User: How does a nanobody grip a site where exposed hydrophobic side chains on strands lie beside loops carrying polar and charged groups? The target is a toxin from Lachnospiraceae.

Target sequence: MEVIIIKSTKDDIQFSTGYLMLDLDYDTSDIVERLKELTLAEYSETLIDKDDSNPPLLFVFGKSIDNKLVYIKLKIKGNTSKKILCLSFHYARHNMNFPYK

Starting nanobody: EVQLLESGGGEVQPGGSLRLSCAASGFTFSSSIMSWYRQAPGKQREWVSTILNSDSTAYAESVKGRFTISRDNAKNTLYLQMSSLRAEDTAVYYCAKLIPAPVIFEDDFSLFYYWGQGTLVTVKP

Backbone model:
Amino acid sequence: MEVIIIKSTKDDIQFSTGYLMLDLDYDTSDIVERLKELTLAEYSETLIDKDDSNPPLLFVFGKSIDNKLVYIKLKIKGNTSKKILCLSFHYARHNMNFPYK
Amino acid sequence: EVQLLESGGGEVQPGGSLRLSCAASGFTFSSSIMSWYRQAPGKQREWVSTILNSDSTAYAESVKGRFTISRDNAKNTLYLQMSSLRAEDTAVYYCAKLIPAPVIFEDDFSLFYYWGQGTLVTVKP
Repeated sequence: MEVIIIKSTKDDIQFSTGYLMLDLDYDTSDIVERLKELTLAEYSETLIDKDDSNPPLLFVFGKSIDNKLVYIKLKIKGNTSKKILCLSFHYARHNMNFPYK
Repeated sequence: EVQLLESGGGEVQPGGSLRLSCAASGFTFSSSIMSWYRQAPGKQREWVSTILNSDSTAYAESVKGRFTISRDNAKNTLYLQMSSLRAEDTAVYYCAKLIPAPVIFEDDFSLFYYWGQGTLVTVKP
């Protein structure tokens, strides 16, 4: 199993992965540990990746870390060799819905 | 208990059309995310199409423009309209209900879906 943290774009500084990592004193292993702790109750929604259809599904979770809501977006790649791409791990811009909570 | 039953498979000539159906029960169909997958002989199961609970749709590149996913919430039925069929579309087609689970530690993606039994589509060479 492999986890890749993607930091491909910089929008508002306070909603970037880099900002979160500095604010929480996180390295990538801390992010991986939080991903391991995800539950069904933290699932929020599934999105279609309009830019990359291979594979097209994105899974969105919300996790409370230090009383702040963290937006997490994952893509799962691979058939025989699973890869988890963490496309987003940053403080949430908006409230989130949790259909299995 | 979740139940998914596919139908509508059969033999077709290249360029032909088929409509697959998936009768669903045991869950709130209208709020669910539904997918079609397929498995050709000797290959791994591959994603074909998904319809979100918002009715937004996505397709694998290999079927885009040829296949249309839809659903009828009043009948609890998922559809896959297939057209311009090719030999490489020959496979067992599976209806799937998405169950989002923490994915990091699971090696078997089937744990993220309830699956039907499948329906065979054969496109003659």

Advisor: It has to cover the oily surface without stranding polar groups away from water. Every structure and binding effect here is inferred by computation, not observed. Numbering runs sequentially along each chain, without an antibody scheme, and substitutions are always in the binder.

User: Binder Thr50 and Leu52 in CDR2 touch target Leu57 and Ile48, respectively. In CDR3, Pro102 meets target Leu38 and Thr39, and Glu106 has a backbone hydrogen bond to target Lys82. Would T50Q+L52H+P102E+E106P be a gain or a loss?

Advisor: A large predicted loss, with no reliable pose. Added polarity and relocated proline are both plausible causes. The starting design remains the running best.

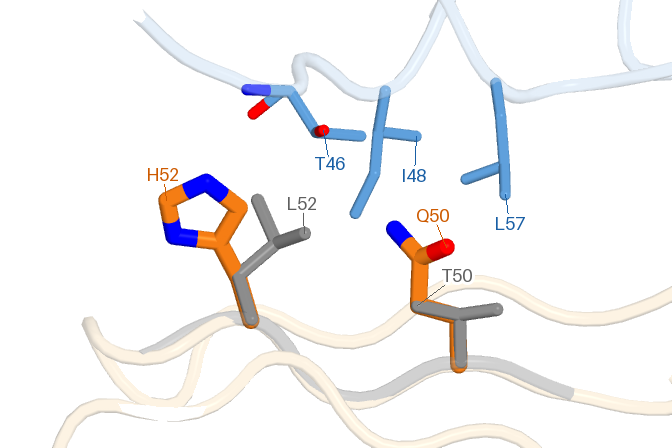
L52H and T50Q laid onto the earlier pose near target Thr46, Ile48 and Leu57, with old side chains gray, new ones orange and target residues blue. The close-ups each come from a single predicted structure, whose polar contacts are dashed; the discussion ignores those that don't recur across predictions.

User: Binder Pro100 in CDR3 rests against target Leu40, Tyr43 and Tyr100. Is P100I+E106A going to bind worse?

Advisor: No, it is predicted to bind better and becomes the running best. Ile100 keeps those partners, while Ala106 loses the hydrogen bond. Isoleucine may fill the hydrophobic patch better, though either substitution could be responsible.

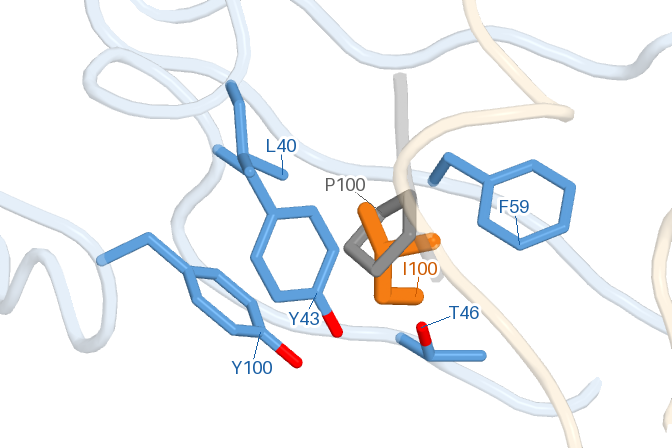
P100I beside target Leu40, Tyr43 and Tyr100.

User: Binder Thr50 now only grazes the target, while Val103 touches target Phe59 and hydrogen-bonds through the backbone to Lys82. How does T50I+V103A change affinity?

Advisor: The prediction lowers it. Ile50 reaches target Leu57, but Ala103 holds no lasting contact, perhaps because alanine is too short.

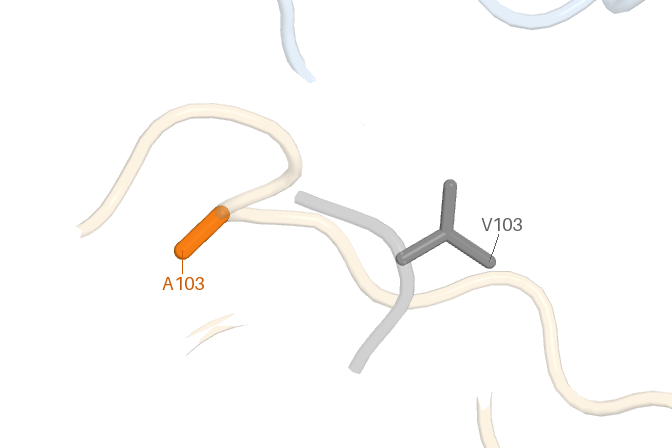
V103A, with the earlier binder laid onto the new pose.

User: Binder Ile100 occupies its patch, and Asp107 skims target Gly78, Asn79 and Lys82. Tell me whether I100L+D107S improves affinity.

Advisor: No, predicted affinity drops. Leu100 trades target Tyr100 for Phe59, Ser107 has no stable partner, and binder Ile104 loses its backbone hydrogen bond to target Lys82. Side-chain branching at 100 may matter.

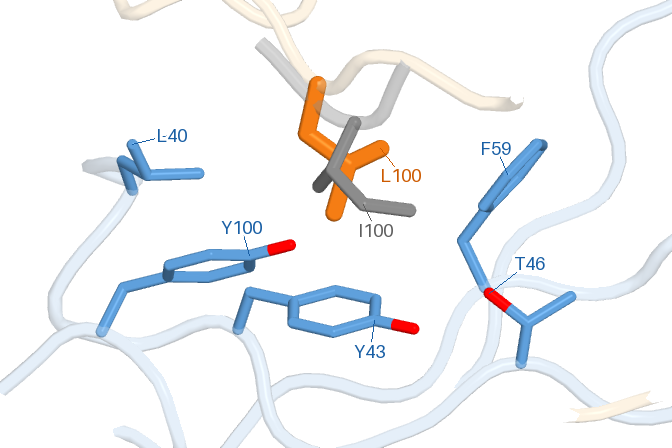
I100L among target Leu40, Tyr43, Phe59 and Tyr100.

User: Binder Pro102 and Ala106 only brush target Lys82. Would P102R+A106G be a gain or a loss?

Advisor: A modelled loss. The binder shifts, Arg102 finds no lasting partner, and Gly106 grazes target Met1. Removing proline and adding glycine may loosen the loop.

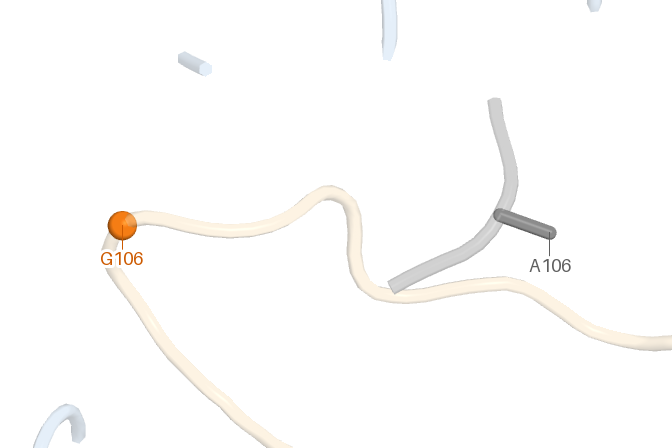
A106G, with the earlier binder superimposed on the new pose.

User: In CDR3, Leu98 covers target Thr46, Leu57 and Phe59, Ile100 and Ala101 share target Leu40, and Phe105 skims target Lys82. Is L98F+I100V+A101L+F105L going to bind worse?

Advisor: Yes, worse by prediction. Phe98 loses target Thr46 and Leu101 loses target Leu40, while Val100 and Leu105 keep the old partners. The larger residues at 98 and 101 may fit poorly.

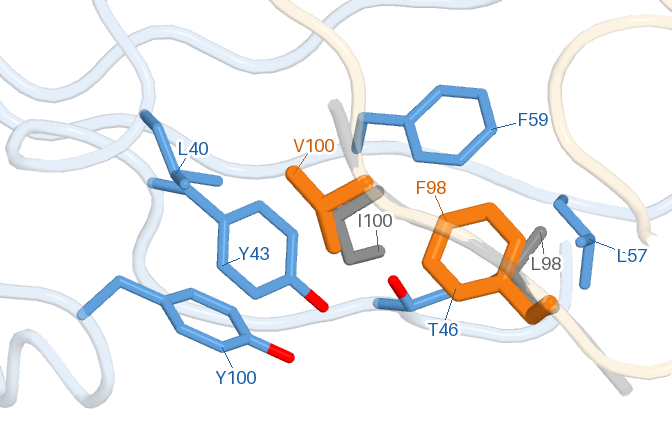
I100V and L98F near target Leu40, Tyr43, Thr46, Leu57 and Phe59.

User: How does I100R+D107M, at the hydrophobic patch and the lightly touched target loop, change affinity?

Advisor: It is expected to fall. In a shifted pose, Met107 reaches target Met1 and Ile84, but Arg100 only grazes target Leu40. That patch probably accommodates a charge badly.

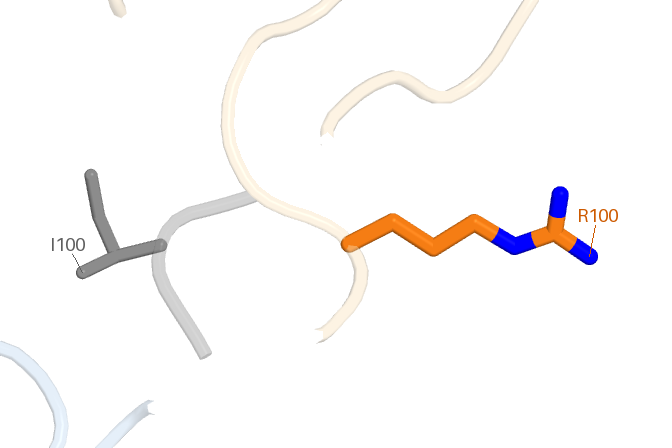
I100R, with the earlier binder laid onto the new pose.

User: Binder Leu52 contacts target Ile48, which binder Thr57 brushes. Binder Leu98 contacts target Leu57, which binder Tyr113 brushes. Does L52G+T57R+L98F+Y113R improve affinity?

Advisor: No, computed affinity drops sharply, and no dependable pose emerges. Removing a leucine and putting two arginines near hydrophobic surface may both contribute.

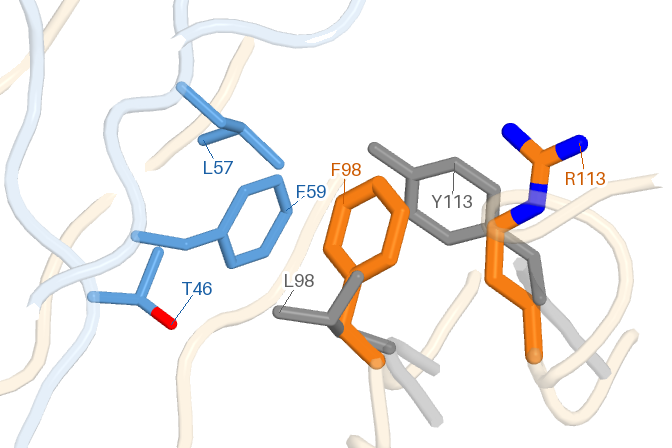
L98F and Y113R near target Thr46, Leu57 and Phe59.

User: Binder Thr50 lightly touches target Ile48 and Leu57, as Asp107 does target Lys82. Would T50Y+D107Q be a gain or a loss?

Advisor: A large predicted loss, with the pose unresolved. Tyrosine may be too bulky there, though no contacts are available to confirm that.

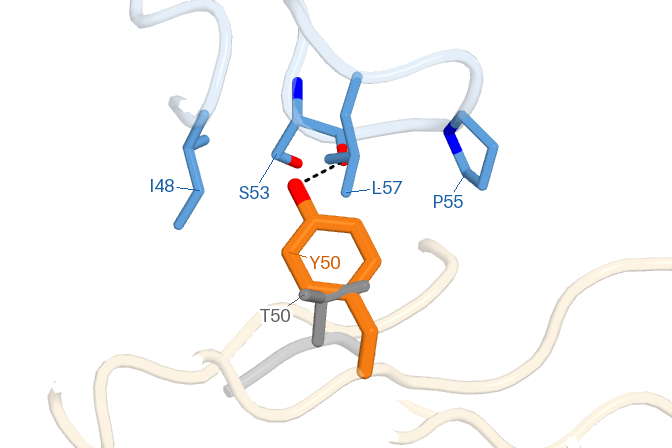
T50Y near target Ile48, Ser53, Pro55 and Leu57.

User: Binder Ile100 still reaches target Tyr100, and Val103 target Phe59. Is I100L+V103T going to bind worse?

Advisor: Yes, worse in the model. The pose moves, Leu100 again misses target Tyr100, and Thr103 makes no persistent contact. Threonine is about valine's size, so its hydroxyl may be unwelcome on this oily surface.

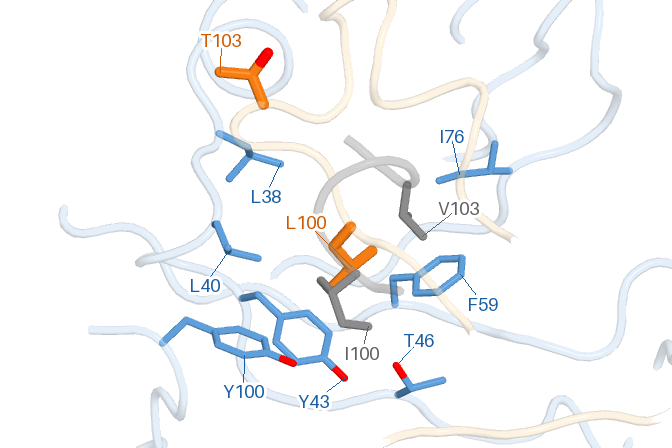
I100L and V103T near target Leu40, Phe59, Ile76 and Tyr100.

User: Next to Val103, binder Ile104 contacts target Thr39, Leu40 and Phe61 and hydrogen-bonds to Lys82. Binder Asp107 skims the target, and Phe109 has no regular partner. How does V103I+I104L+D107T+F109Y change affinity?

Advisor: The prediction raises it, making this mutant the running best. Ile103 adds target Ile76 and Leu104 adds target Leu38, both keeping their backbone bonds to Lys82. Tyr109 meets target Pro55, Thr107 stays peripheral, and binder Phe112 gains target Phe59. Fuller hydrophobic coverage probably helps, but no substitution can be singled out.

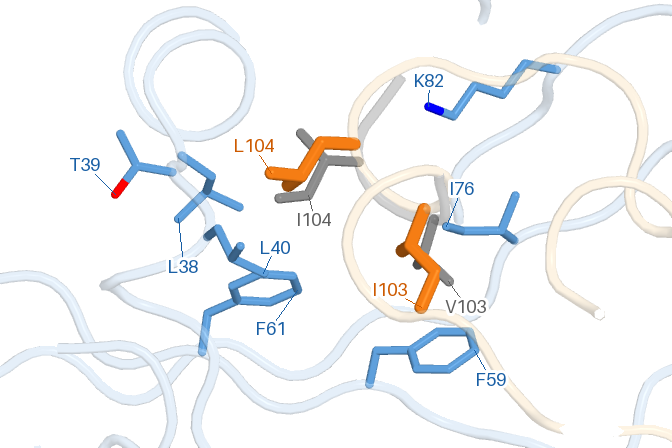
I104L and V103I among target Leu38, Phe59, Phe61, Ile76 and Lys82.

User: Binder Ile100, Ile103 and Tyr109 hold the contacts described, while Phe105 grazes target Lys82. Tell me whether I100L+I103Y+F105Y+Y109V improves affinity.

Advisor: No, predicted affinity drops steeply. The binder moves, and although Val109 reaches target Ile76, Tyr103 only brushes target Leu38 and binder Leu104 loses target Thr39 and Leu40. A ring at 103 may displace the loop.

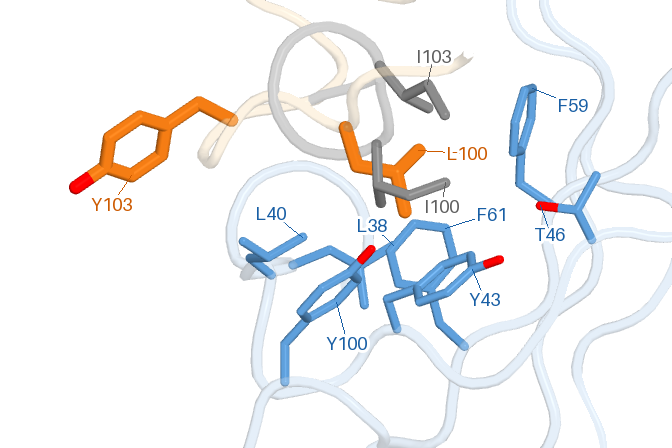
I100L and I103Y near target Leu38, Leu40, Phe59 and Phe61.

User: Binder Leu52 sits on target Ile48, and Thr107 skims the target loop around Asn79. Would L52I+T107I be a gain or a loss?

Advisor: A large computed loss. Ile52 keeps target Ile48 and adds Thr46 and Leu47, while Ile107 grazes only target Lys82. The contacts do not explain so large a drop.

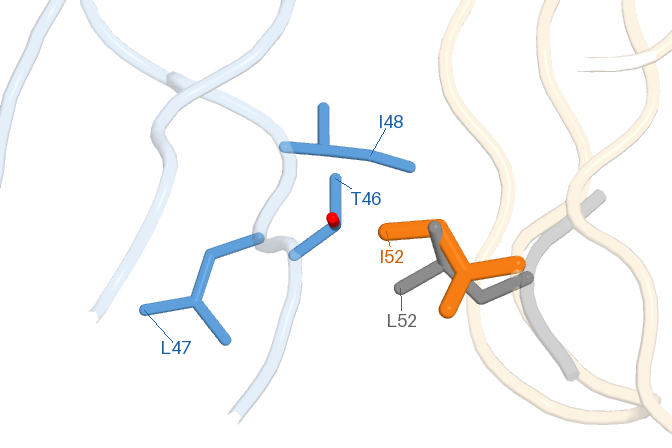
L52I beside target Thr46, Leu47 and Ile48.

User: Binder Ile33 in CDR1 touches target Thr46, Thr50 now rests on target Ile48, and Ile100 and Ile103 cover their hydrophobic patches. Is I33N+T50Y+I100W+I103V going to bind worse?

Advisor: Yes, far worse by prediction, with no trustworthy pose. Two large rings may crowd the interface, and asparagine removes hydrophobic surface.

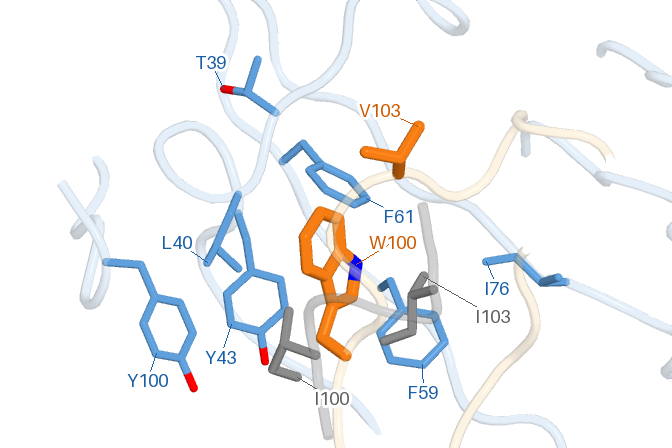
I100W and I103V near target Leu40, Tyr43, Phe59 and Ile76.

User: Binder Leu52 contacts target Ile48, and Phe112 in CDR3 spans target Phe59 and Ile76. How does L52F+F112I change affinity?

Advisor: It is expected to fall greatly, and the binder's placement is uncertain. Both positions stay hydrophobic, which suggests that shape matters too.

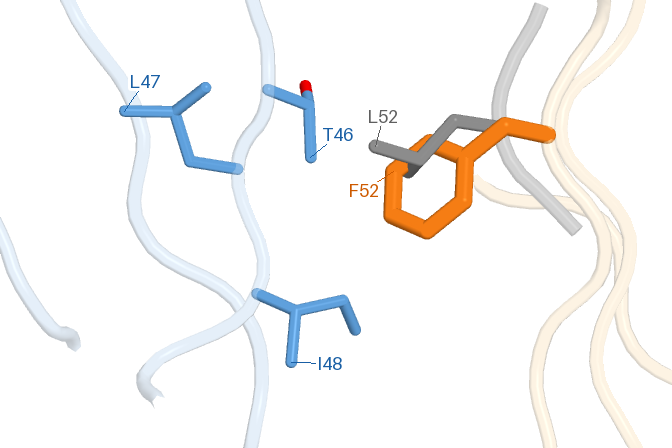
L52F beside target Thr46, Leu47 and Ile48.

User: Binder Leu52 and Ala58 share target Ile48, while Leu98 and Phe112 share target Phe59. Does L52I+A58K+L98F+F112I improve affinity?

Advisor: No, modelled affinity drops heavily, without a credible pose. Lysine may suit target Ile48 poorly, but the other three substitutions also occur in other losing mutants.

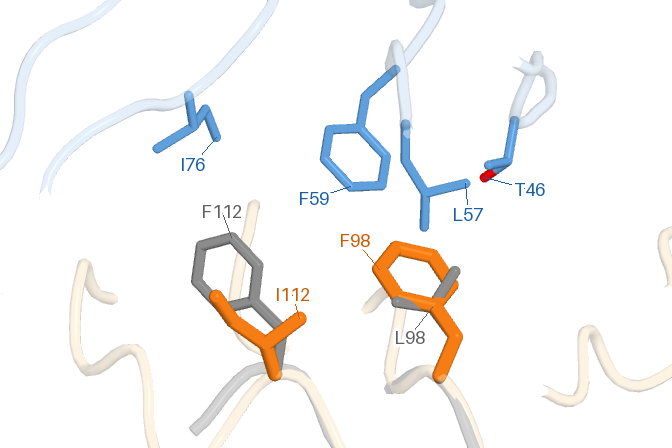
L98F and F112I laid onto the earlier pose near target Thr46, Leu57, Phe59 and Ile76.

User: Binder Ile100 meets target Leu40, Thr107 brushes target Asn79, Tyr109 touches target Pro55, and Phe112 reaches target Ile76. Would I100P+T107F+Y109F+F112I be a gain or a loss?

Advisor: A large predicted loss. In a shifted pose, Pro100 exchanges packing for a backbone hydrogen bond to target Tyr100, and Phe109 keeps target Pro55. Phe107 takes up target Ile76, which binder Ile112 loses, and binder Ile103 loses both its packing and its hydrogen bond. The new ring may compete for their surface.

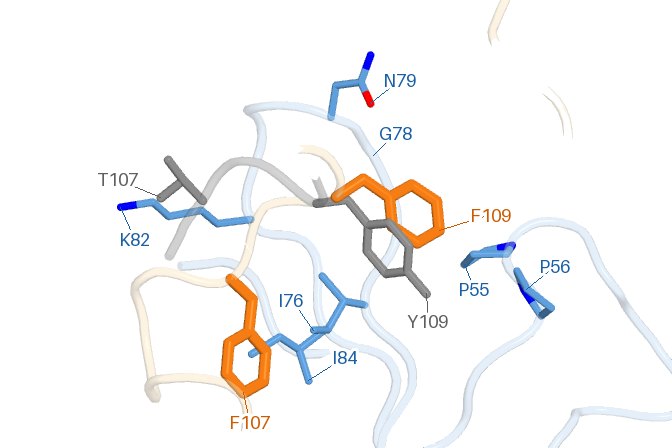
Y109F and T107F near target Pro55, Ile76, Lys82 and Ile84.

User: Which design comes out best, and what does this target want?

Advisor: The best carries P100I+V103I+I104L+E106A+D107T+F109Y. It is predicted to bind far better than the start, with moderate confidence in its interface.

Final sequence: EVQLLESGGGEVQPGGSLRLSCAASGFTFSSSIMSWYRQAPGKQREWVSTILNSDSTAYAESVKGRFTISRDNAKNTLYLQMSSLRAEDTAVYYCAKLIIAPILFATDYSLFYYWGQGTLVTVKP

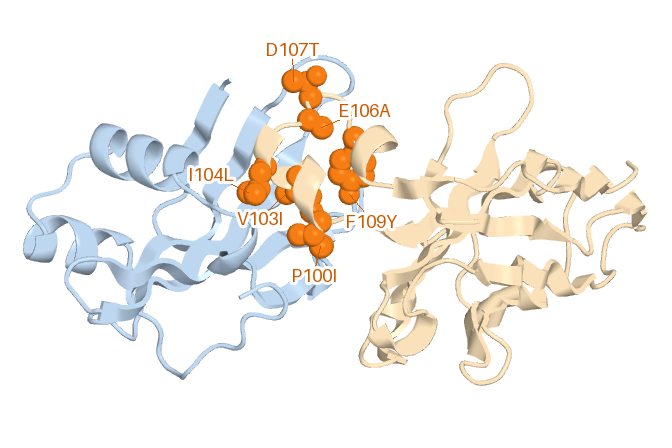
The whole final complex, with the target pale blue, the binder pale orange and side chains that differ from the start as orange spheres.

The predictions favor closely fitted aliphatic side chains in CDR3. Leu98 covers target Thr46, Leu57 and Phe59, and Ile100 covers target Leu40, Tyr43 and Tyr100. Ile103 meets target Phe59 and Ile76, and Leu104 meets target Leu38 through Leu40 and Phe61, with both making backbone hydrogen bonds to target Lys82. Aromatic Tyr109 and Phe112 extend the binder's coverage. Elsewhere, Thr50, Leu52 and Ala58 surround target Ile48, Ile33 meets target Thr46, and framework Trp47 rests on target Ser53 and Pro56.

They disfavor charge or bulk at binder position 100, small, polar or aromatic residues at 103, rings at 50 and 98, and the tested replacements of Leu52 and Phe112. Because every mutant combines substitutions, these preferences are inferences. Together they favor matching shape and preserving the loop's backbone bonds over simply adding hydrophobic bulk.